The target is a zinc-ribbon domain-containing protein from Novosphingobium.

Target sequence: MPRWNAAGLMEPTSLTDAAALRLVVRPVCRCGHSMTFDPHGLWWHFHQRGWDDRLSQVRNRFWCICCRSQWHKKVRPLRIETVTERSAAVVLPMPPEREWKRQSRALR

Starting minibinder sequence: GEEEEETEEDKEEFIRMLKRMRREFMRKVKALMKETGMSEKEVIEKKSFSFAFPTKDGLAIFIANSGLELLKIFKKELN

Predicted complex (target, then binder):
């Protein structure tokens, strides 16, 4: 479920929330790199795999190639941001419309 | 604290992923040359590149402000 912040704006707490609010998902790495993901494709990727889609847990599924090259181990991003953008750099395979509609109705 | 070093399988997976990324990078460069009319050098220097690779347990990510950053990693790890 999304949460209200101190400014009175709704903030997502999950990939489902991010997709419903049409917010681009942006992992930010320790090395300063970041990448933007289309929220619906990212949601579908997690959904198909049964992975926890809470943003606190989503962070555990990413690792940065630059950091891996530098430290020879997988390094998770510092944080997962959600941002308003018109498009994302990465669009993973999108959910069938039926599957997303089922999920989005549950949010109501 | 610090954990054990990666297994030989982990290192091999990383190398295979980098080789795949290099192939995809070259394909993207060629496509951008065709779309924009730029030379290979111009594309590598001026365009940004992003990659995300599904792995068994997650997603490996990389974004480069230019192809030069990618070439540096390929040289370090594959040559």
């Amino acid at each position: 479920m999304p949460r209200w912040n101190a400014a009175g704006l709704m903030e997502p707490t999950s990939l489902t929330d991010a997709a419903a609010l049409r917010l681009v998902v942006r992992p930010v790495c320790r090395c300063g790199h970041s990448m933007t993901f289309d929220p619906h494709g990212l949601w579908w990727h997690f959904h198909q795999r049964g992975w926890d889609d809470r943003l606190s847990q989503v962070r555990n599924r990413f690792w940065c190639i630059c950091c891996r090259s530098q430290w020879h181990k997988k390094v998770r991003p510092l944080r997962i941001e959600t941002v308003t953008e018109r498009s994302a750099a990465v669009v993973l395979p999108m959910p069938p419309e039926r599957e997303w509609k089922r999920q989005s109705r549950a949010l109501r | 604290g610090e954990e054990e070093e990666e297994t030989e399988e982990d290192k091999e997976e990383f190398i295979r992923m980098l080789k795949r990324m290099r192939r995809e990078f070259m394909r993207k460069v060629k496509a951008l040359m065709k779309e924009t009319g730029m030379s290979e050098k111009e594309v590598i220097e001026k365009k940004s590149f992003s990659f995300a690779f599904p792995t068994k347990d997650g997603l490996a990510i990389f974004i480069a402000n230019s192809g030069l950053e990618l070439l540096k990693i390929f040289k370090k790890e594959l040559n």

Every structure and binding effect described here is computed rather than measured.

E6->V in the starting binder is a probable improvement in predicted binding. The loop glutamate forms a salt bridge with target R68 and lies against K73. Valine gives up the bridge but touches both residues and adds target H72, while binder E3, E4 and E5 gain contacts with target R30, K74 and K73, respectively. The whole acidic loop may therefore sit better. This mutant becomes the template, the best design so far, on which further substitutions are made.

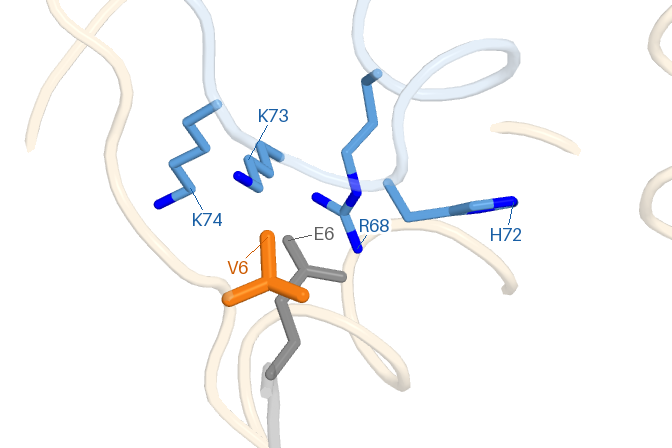
E6->V, with the old side chain gray, the new one orange, and target R68, H72, K73 and K74 blue. Dashes in these pictures mark polar contacts in a single prediction; the text goes by what most predictions agree on, which may be fewer bonds.

For D57->T + E69->D, the predicted effect on binding is about nil. Loop position 57 hydrogen-bonds to target R61 through its backbone, which threonine does too. In helix 3, the shorter aspartate loses only a glancing contact with target H33. The template stays.

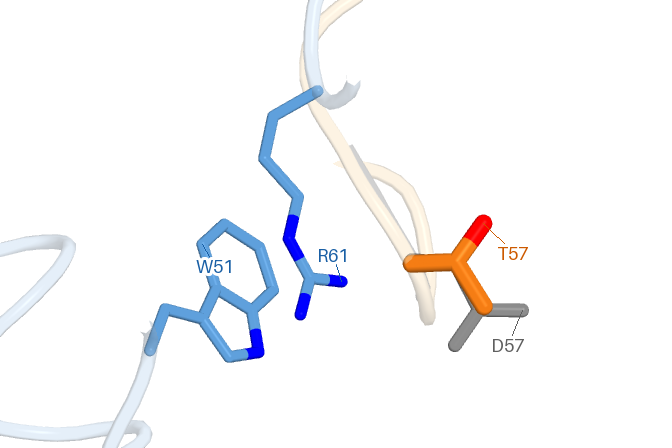
D57->T beside target W51 and R61.

F14->Q + M17->I is predicted to be unfavorable for binding. Both positions lie in helix 1 and cover target W63 and I65. Glutamine keeps target W63 and R68 but loses I65 and S69, and isoleucine only grazes the patch. Poorer hydrophobic coverage is a plausible cause, though the two effects cannot be separated. Neither is kept.

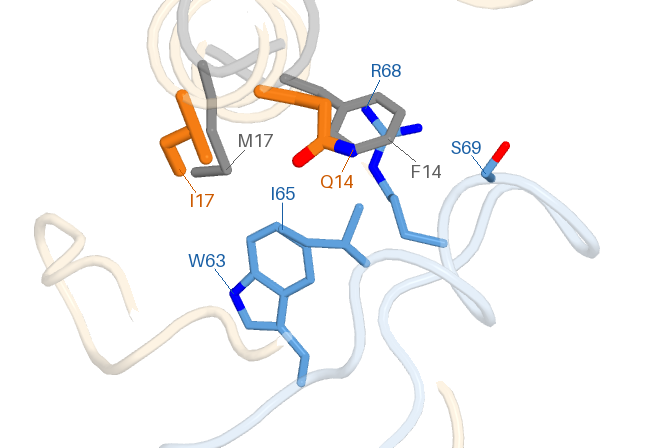
F14->Q + M17->I facing target W63, I65, R68 and S69.

With G58->I + F62->Y, the modelled interaction with the target suffers. Isoleucine in the loop reaches target F62, while tyrosine in strand 2 keeps target I65 but loses C66. Binder A60 also slips off target I65, and binder E5 off target K73. The strand may sit less well, but the contacts single out neither substitution. The template is unchanged.

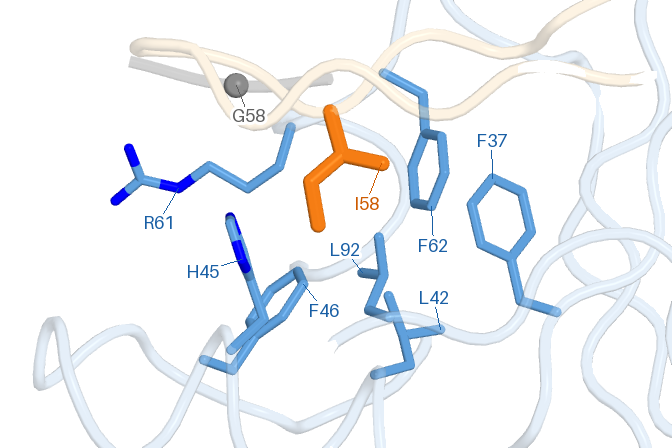
G58->I near target H45, R61 and F62.

M17->Y + S50->F + D57->Y is expected to make the binder far less potent than the template. Phenylalanine in strand 1 gains a hold on target M35, but position 17 loses target W63 and I65, and position 57 loses its backbone hydrogen bond to target R61. Three new aromatic rings may be more than this interface can accommodate, and the mutant is dropped.

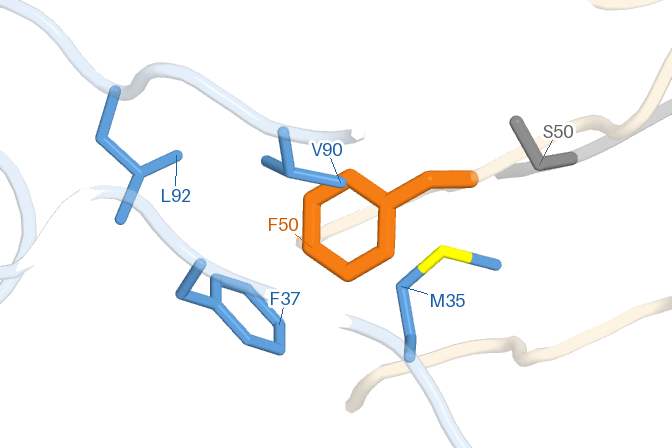
S50->F with target M35, F37, V90 and L92.

T55->Y is a probable impairment of predicted binding. The loop threonine only brushes target W63. Tyrosine rests against it, but binder M17 loses its own contact there. The ring may be competing with helix 1 for the same surface, so an added contact need not be a net gain. The template keeps threonine.

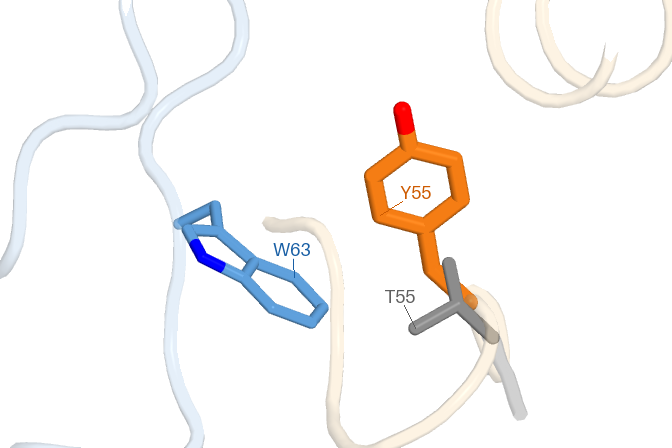
T55->Y next to target W63.

For M17->F + F53->I, the computed effect on binding is unfavorable. Phenylalanine preserves methionine's contacts with target W63 and I65. Isoleucine in strand 1, however, no longer reaches target I65, and binder F14 loses it too. Uncovering this hydrophobic side chain may account for the decline. The pair is set aside.

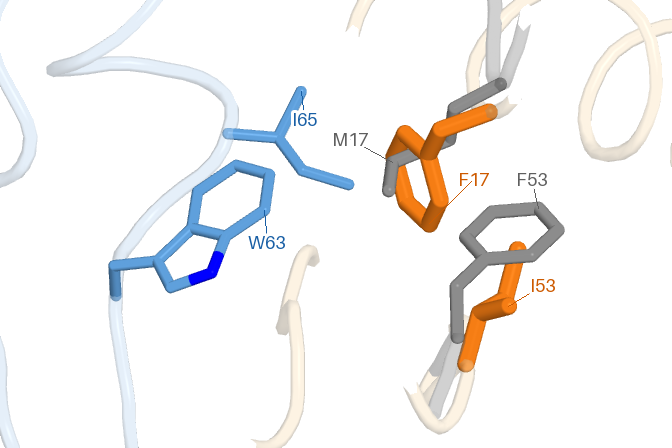
M17->F + F53->I around target W63 and I65.

M17->I + F62->V is predicted to be favorable for binding. Each new residue touches less: isoleucine keeps target W63 but not I65, and valine keeps target I65 but not C66. Meanwhile binder T55 gains target W63, and binder I61 regains target C29. Valine's β-branched shape suits a strand, and the compact pair may let its neighbors settle closer. M17->I also appeared in a losing mutant, so its company matters. Both substitutions enter the template.

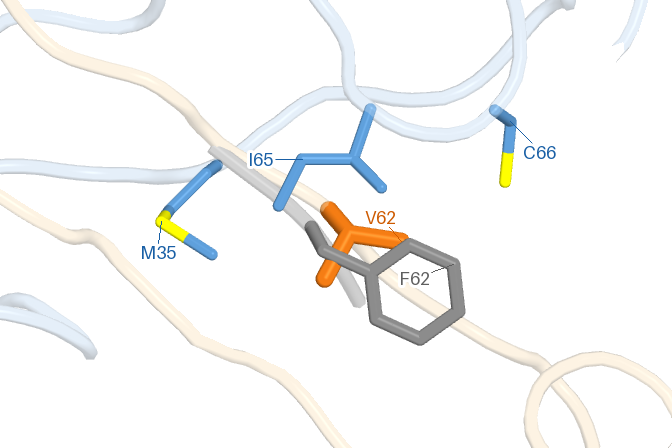
F62->V with target M35, I65 and C66.

With F14->Y + V62->I, the modelled interaction is essentially unaffected. Tyrosine holds an aromatic ring against target W63 and R68, though it loses I65 and S69. Isoleucine picks up target C66 just as binder I73 lets go of it. These conservative exchanges seem to balance, and the template stands.

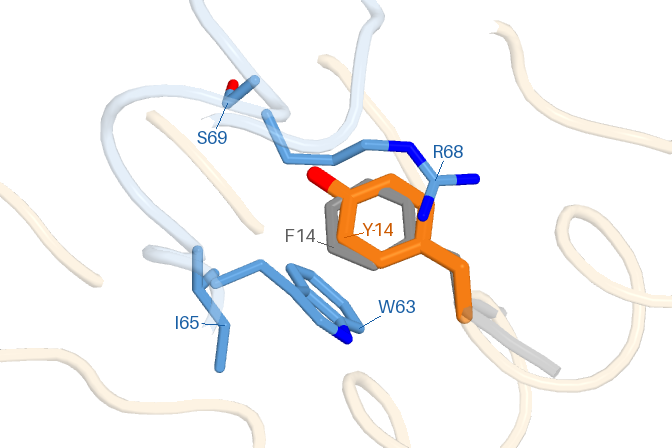
F14->Y facing target W63, I65, R68 and S69.

F14->Q + K56->V is expected to leave the binder far less potent. Glutamine hydrogen-bonds to target R68 but abandons W63, I65 and S69, and binder I17 and F53 also lose their hold on this patch. Loop position 56 only skims target W51 either way. Both mutants carrying F14->Q fare poorly, suggesting that a polar amide cannot replace the ring, although it is never tested alone. Neither change is kept.

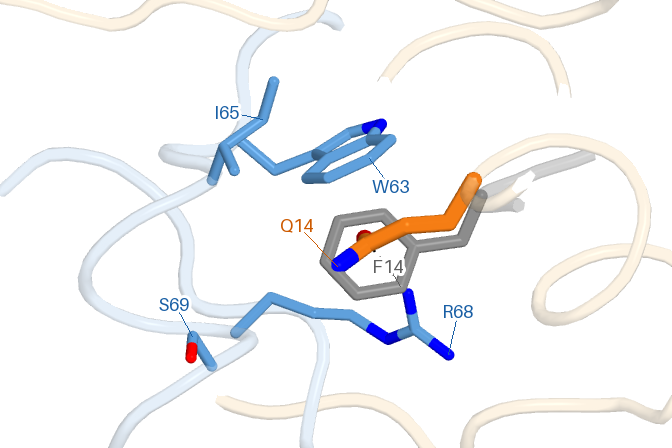
F14->Q beside target W63, I65, R68 and S69.

E3->Q + D57->Q probably impairs predicted binding. The loop glutamate forms salt bridges with target R30 and K73, whereas neutral glutamine merely leans on K73. Position 57 keeps its backbone bond to target R61, so the lost charge pairing is the likelier cause, though binder I61 also loses target C29. The template retains both acids.

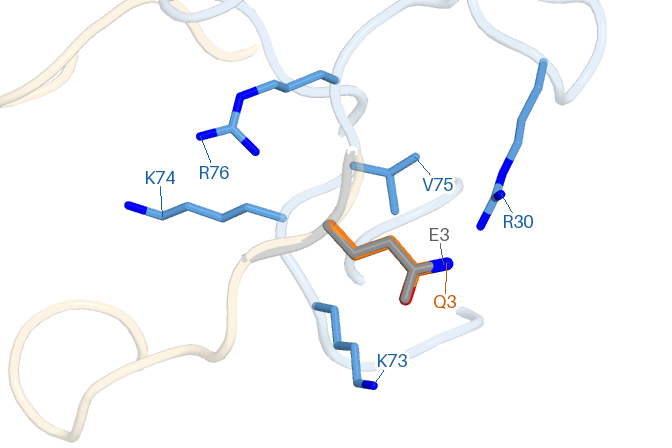
E3->Q among target R30, K73, K74 and R76.

For L59->I + I61->L, the computed effect on binding is favorable. Both strand 2 residues keep their backbone hydrogen bonds, which pair them with target R61, W63 and I65. Position 59 adds target F37 to H45 and F62, while position 61 gives up target M35 and F37. The contacts do not clearly explain why this exchange of hydrophobic isomers helps. The mutant becomes the template.

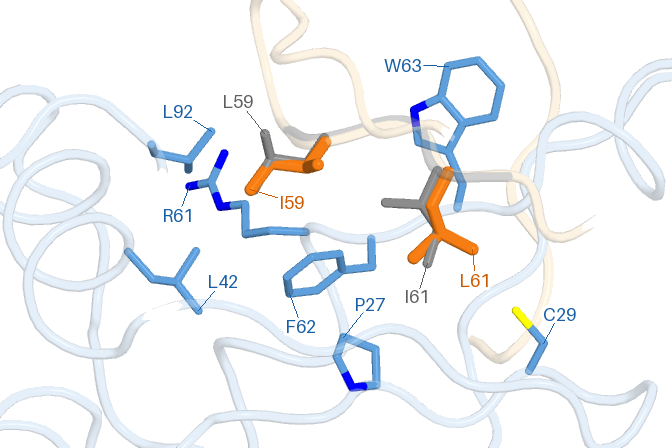
L59->I + I61->L with target P27, C29, R61, F62 and W63.

E2->D + L61->I + I63->H is predicted to favor binding. The loop aspartate preserves the salt bridge to target R59 and the backbone bond to R76. Restoring isoleucine at 61 recovers target M35 and F37, although binder I59 loses F37. Further along strand 2, histidine keeps target S34 and trades packing against H33 and M35 for a backbone hydrogen bond to H33. Binder E69 also replaces N65 as a partner of target H33. Any of these shifts could contribute, and all three substitutions pass into the template.

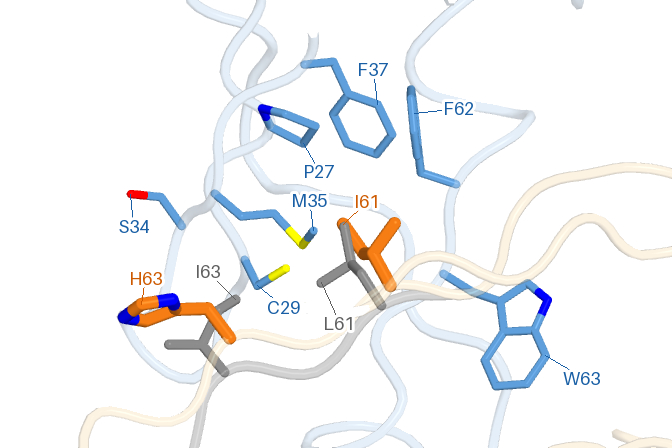
L61->I + I63->H with target P27, C29, S34, M35 and F37.

With D2->N + K11->E + I59->L, the modelled interaction hardly changes. Asparagine reduces the salt bridge with target R59 to a hydrogen bond, while glutamate in helix 1 makes a new bridge to target R68. Leucine reaches target L92, but binder A52 loses target V90 and binder F14 loses target I65. Gains and losses may cancel, and the template stays.

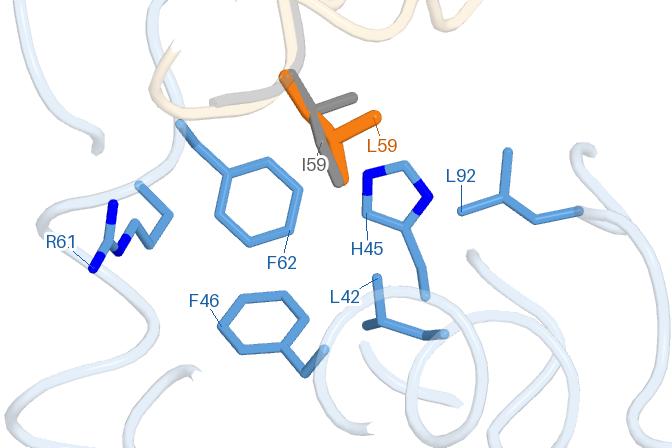
I59->L near target H45, F62 and L92.

D2->N + F14->Y + I59->L is expected to leave the binder about as potent as the template. Asparagine again hydrogen-bonds to target R59, and leucine again adds target L92. Tyrosine holds target W63 and R68 without I65, supporting the idea that either ring can serve at position 14. Nothing is carried forward.

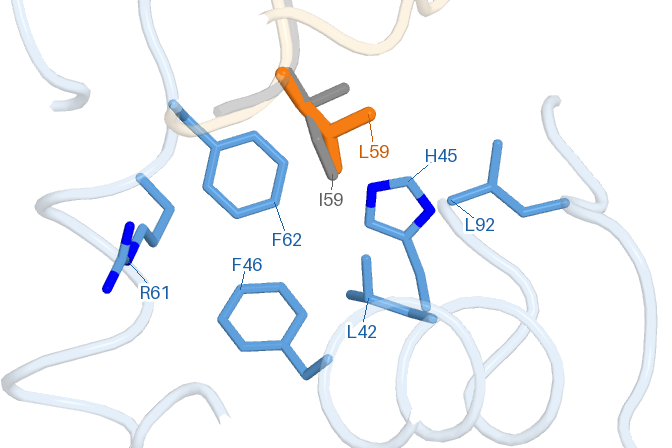
I59->L with target L42, H45, F46, F62 and L92.

E5->D + N65->H is a probable wash for predicted binding. Both are loop positions. Aspartate keeps the salt bridge to target K73 with less packing, and histidine gains a hydrogen bond to target H33. Binder E3 and E69 lose their respective bonds to those same residues, which may offset any gain. The template is unchanged.

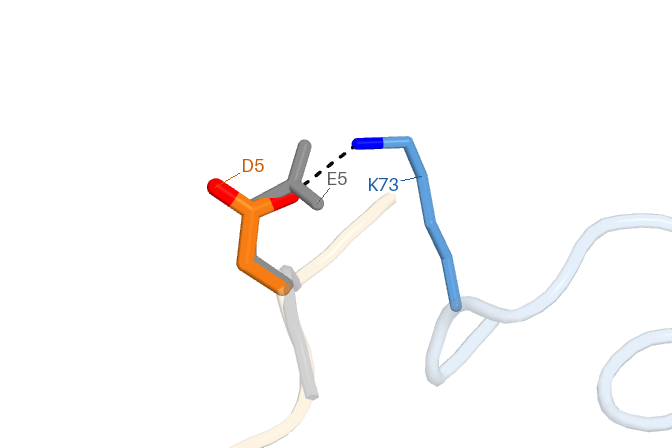
E5->D beside target K73.

For E5->N + V6->E + G58->Y, the computed effect on binding is roughly nil. Positions 5 and 6 both lose target K73, but glutamate restores the salt bridge to target R68, and tyrosine settles against target R61 and W63. Since valine outperformed glutamate when tested alone, the other changes may be compensating. The template keeps V6.

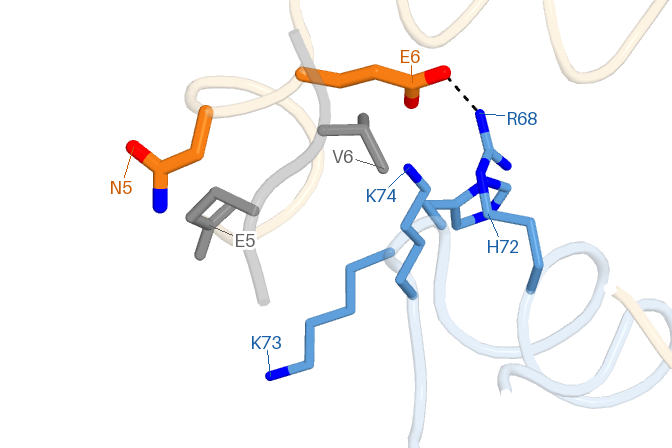
E5->N + V6->E with target R68, H72, K73 and K74.

G1->D + E5->Q + I59->E is predicted to be unfavorable for binding. The terminal aspartate adds a backbone bond to target R76, but glutamine forfeits the salt bridge to target K73. Glutamate at 59 keeps the strand pairing and hydrogen-bonds to target H45, which binder P54 no longer touches. Placing a charge against target F62 probably carries a desolvation cost, though that effect is not isolated. The mutant is discarded.

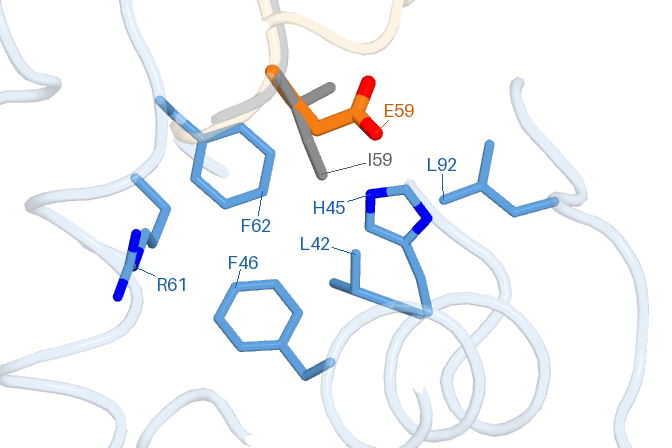
I59->E among target L42, H45, F46 and F62.

With E4->Q + I17->V, the modelled interaction is about the same. Loop position 4 keeps its packing and backbone bond with target K74, apparently without needing a charge. Valine in helix 1 touches target I65 instead of W63, staying on the same hydrophobic patch. The template stands.

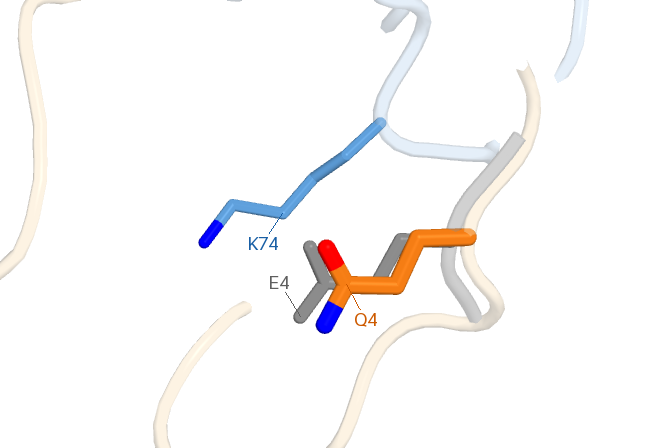
E4->Q next to target K74.

The best design overall carries E2->D + E6->V + M17->I + L59->I + F62->V + I63->H. Its predicted binding ranks far above that of the start, and its interface is modelled with confidence.

Final sequence: GDEEEVTEEDKEEFIRILKRMRREFMRKVKALMKETGMSEKEVIEKKSFSFAFPTKDGIAIVHANSGLELLKIFKKELN

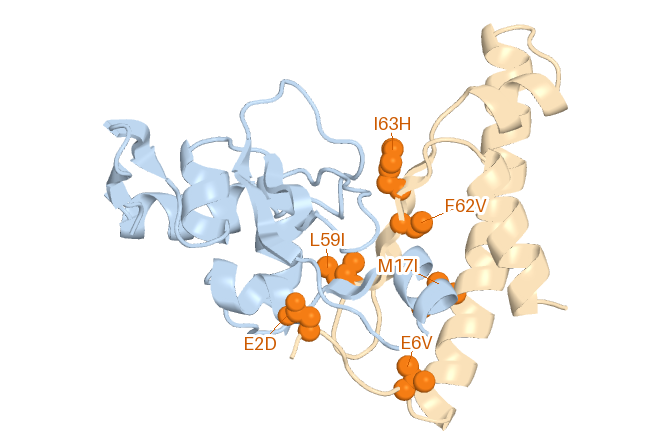
The final complex, with the target pale blue, the binder pale orange, and side chains that differ from the start as orange spheres.

The predictions favor a binder whose strand 2 pairs with the backbone of target R61, W63 and I65 and carries aliphatic side chains. Isoleucine or leucine fits at binder 59 and 61, both against target F62, and valine or isoleucine fits at 62. Histidine at 63, beside target H33 and S34, belongs to the best combination, though its own contribution is unknown. Over target W63 and I65, the favored cover is an aromatic ring at binder 14, a modest hydrophobic residue at 17 and phenylalanine at 53. The N-terminal loop does best with valine at 6 and with acids facing the target's basic residues, particularly binder E3 against target R30 and K73.

The predictions disfavor tyrosine at binder 55. On the evidence of combined substitutions, they also argue against glutamine at 14, large rings at 17, tyrosine at 62, a negative charge at 59 and loss of the charge at 3.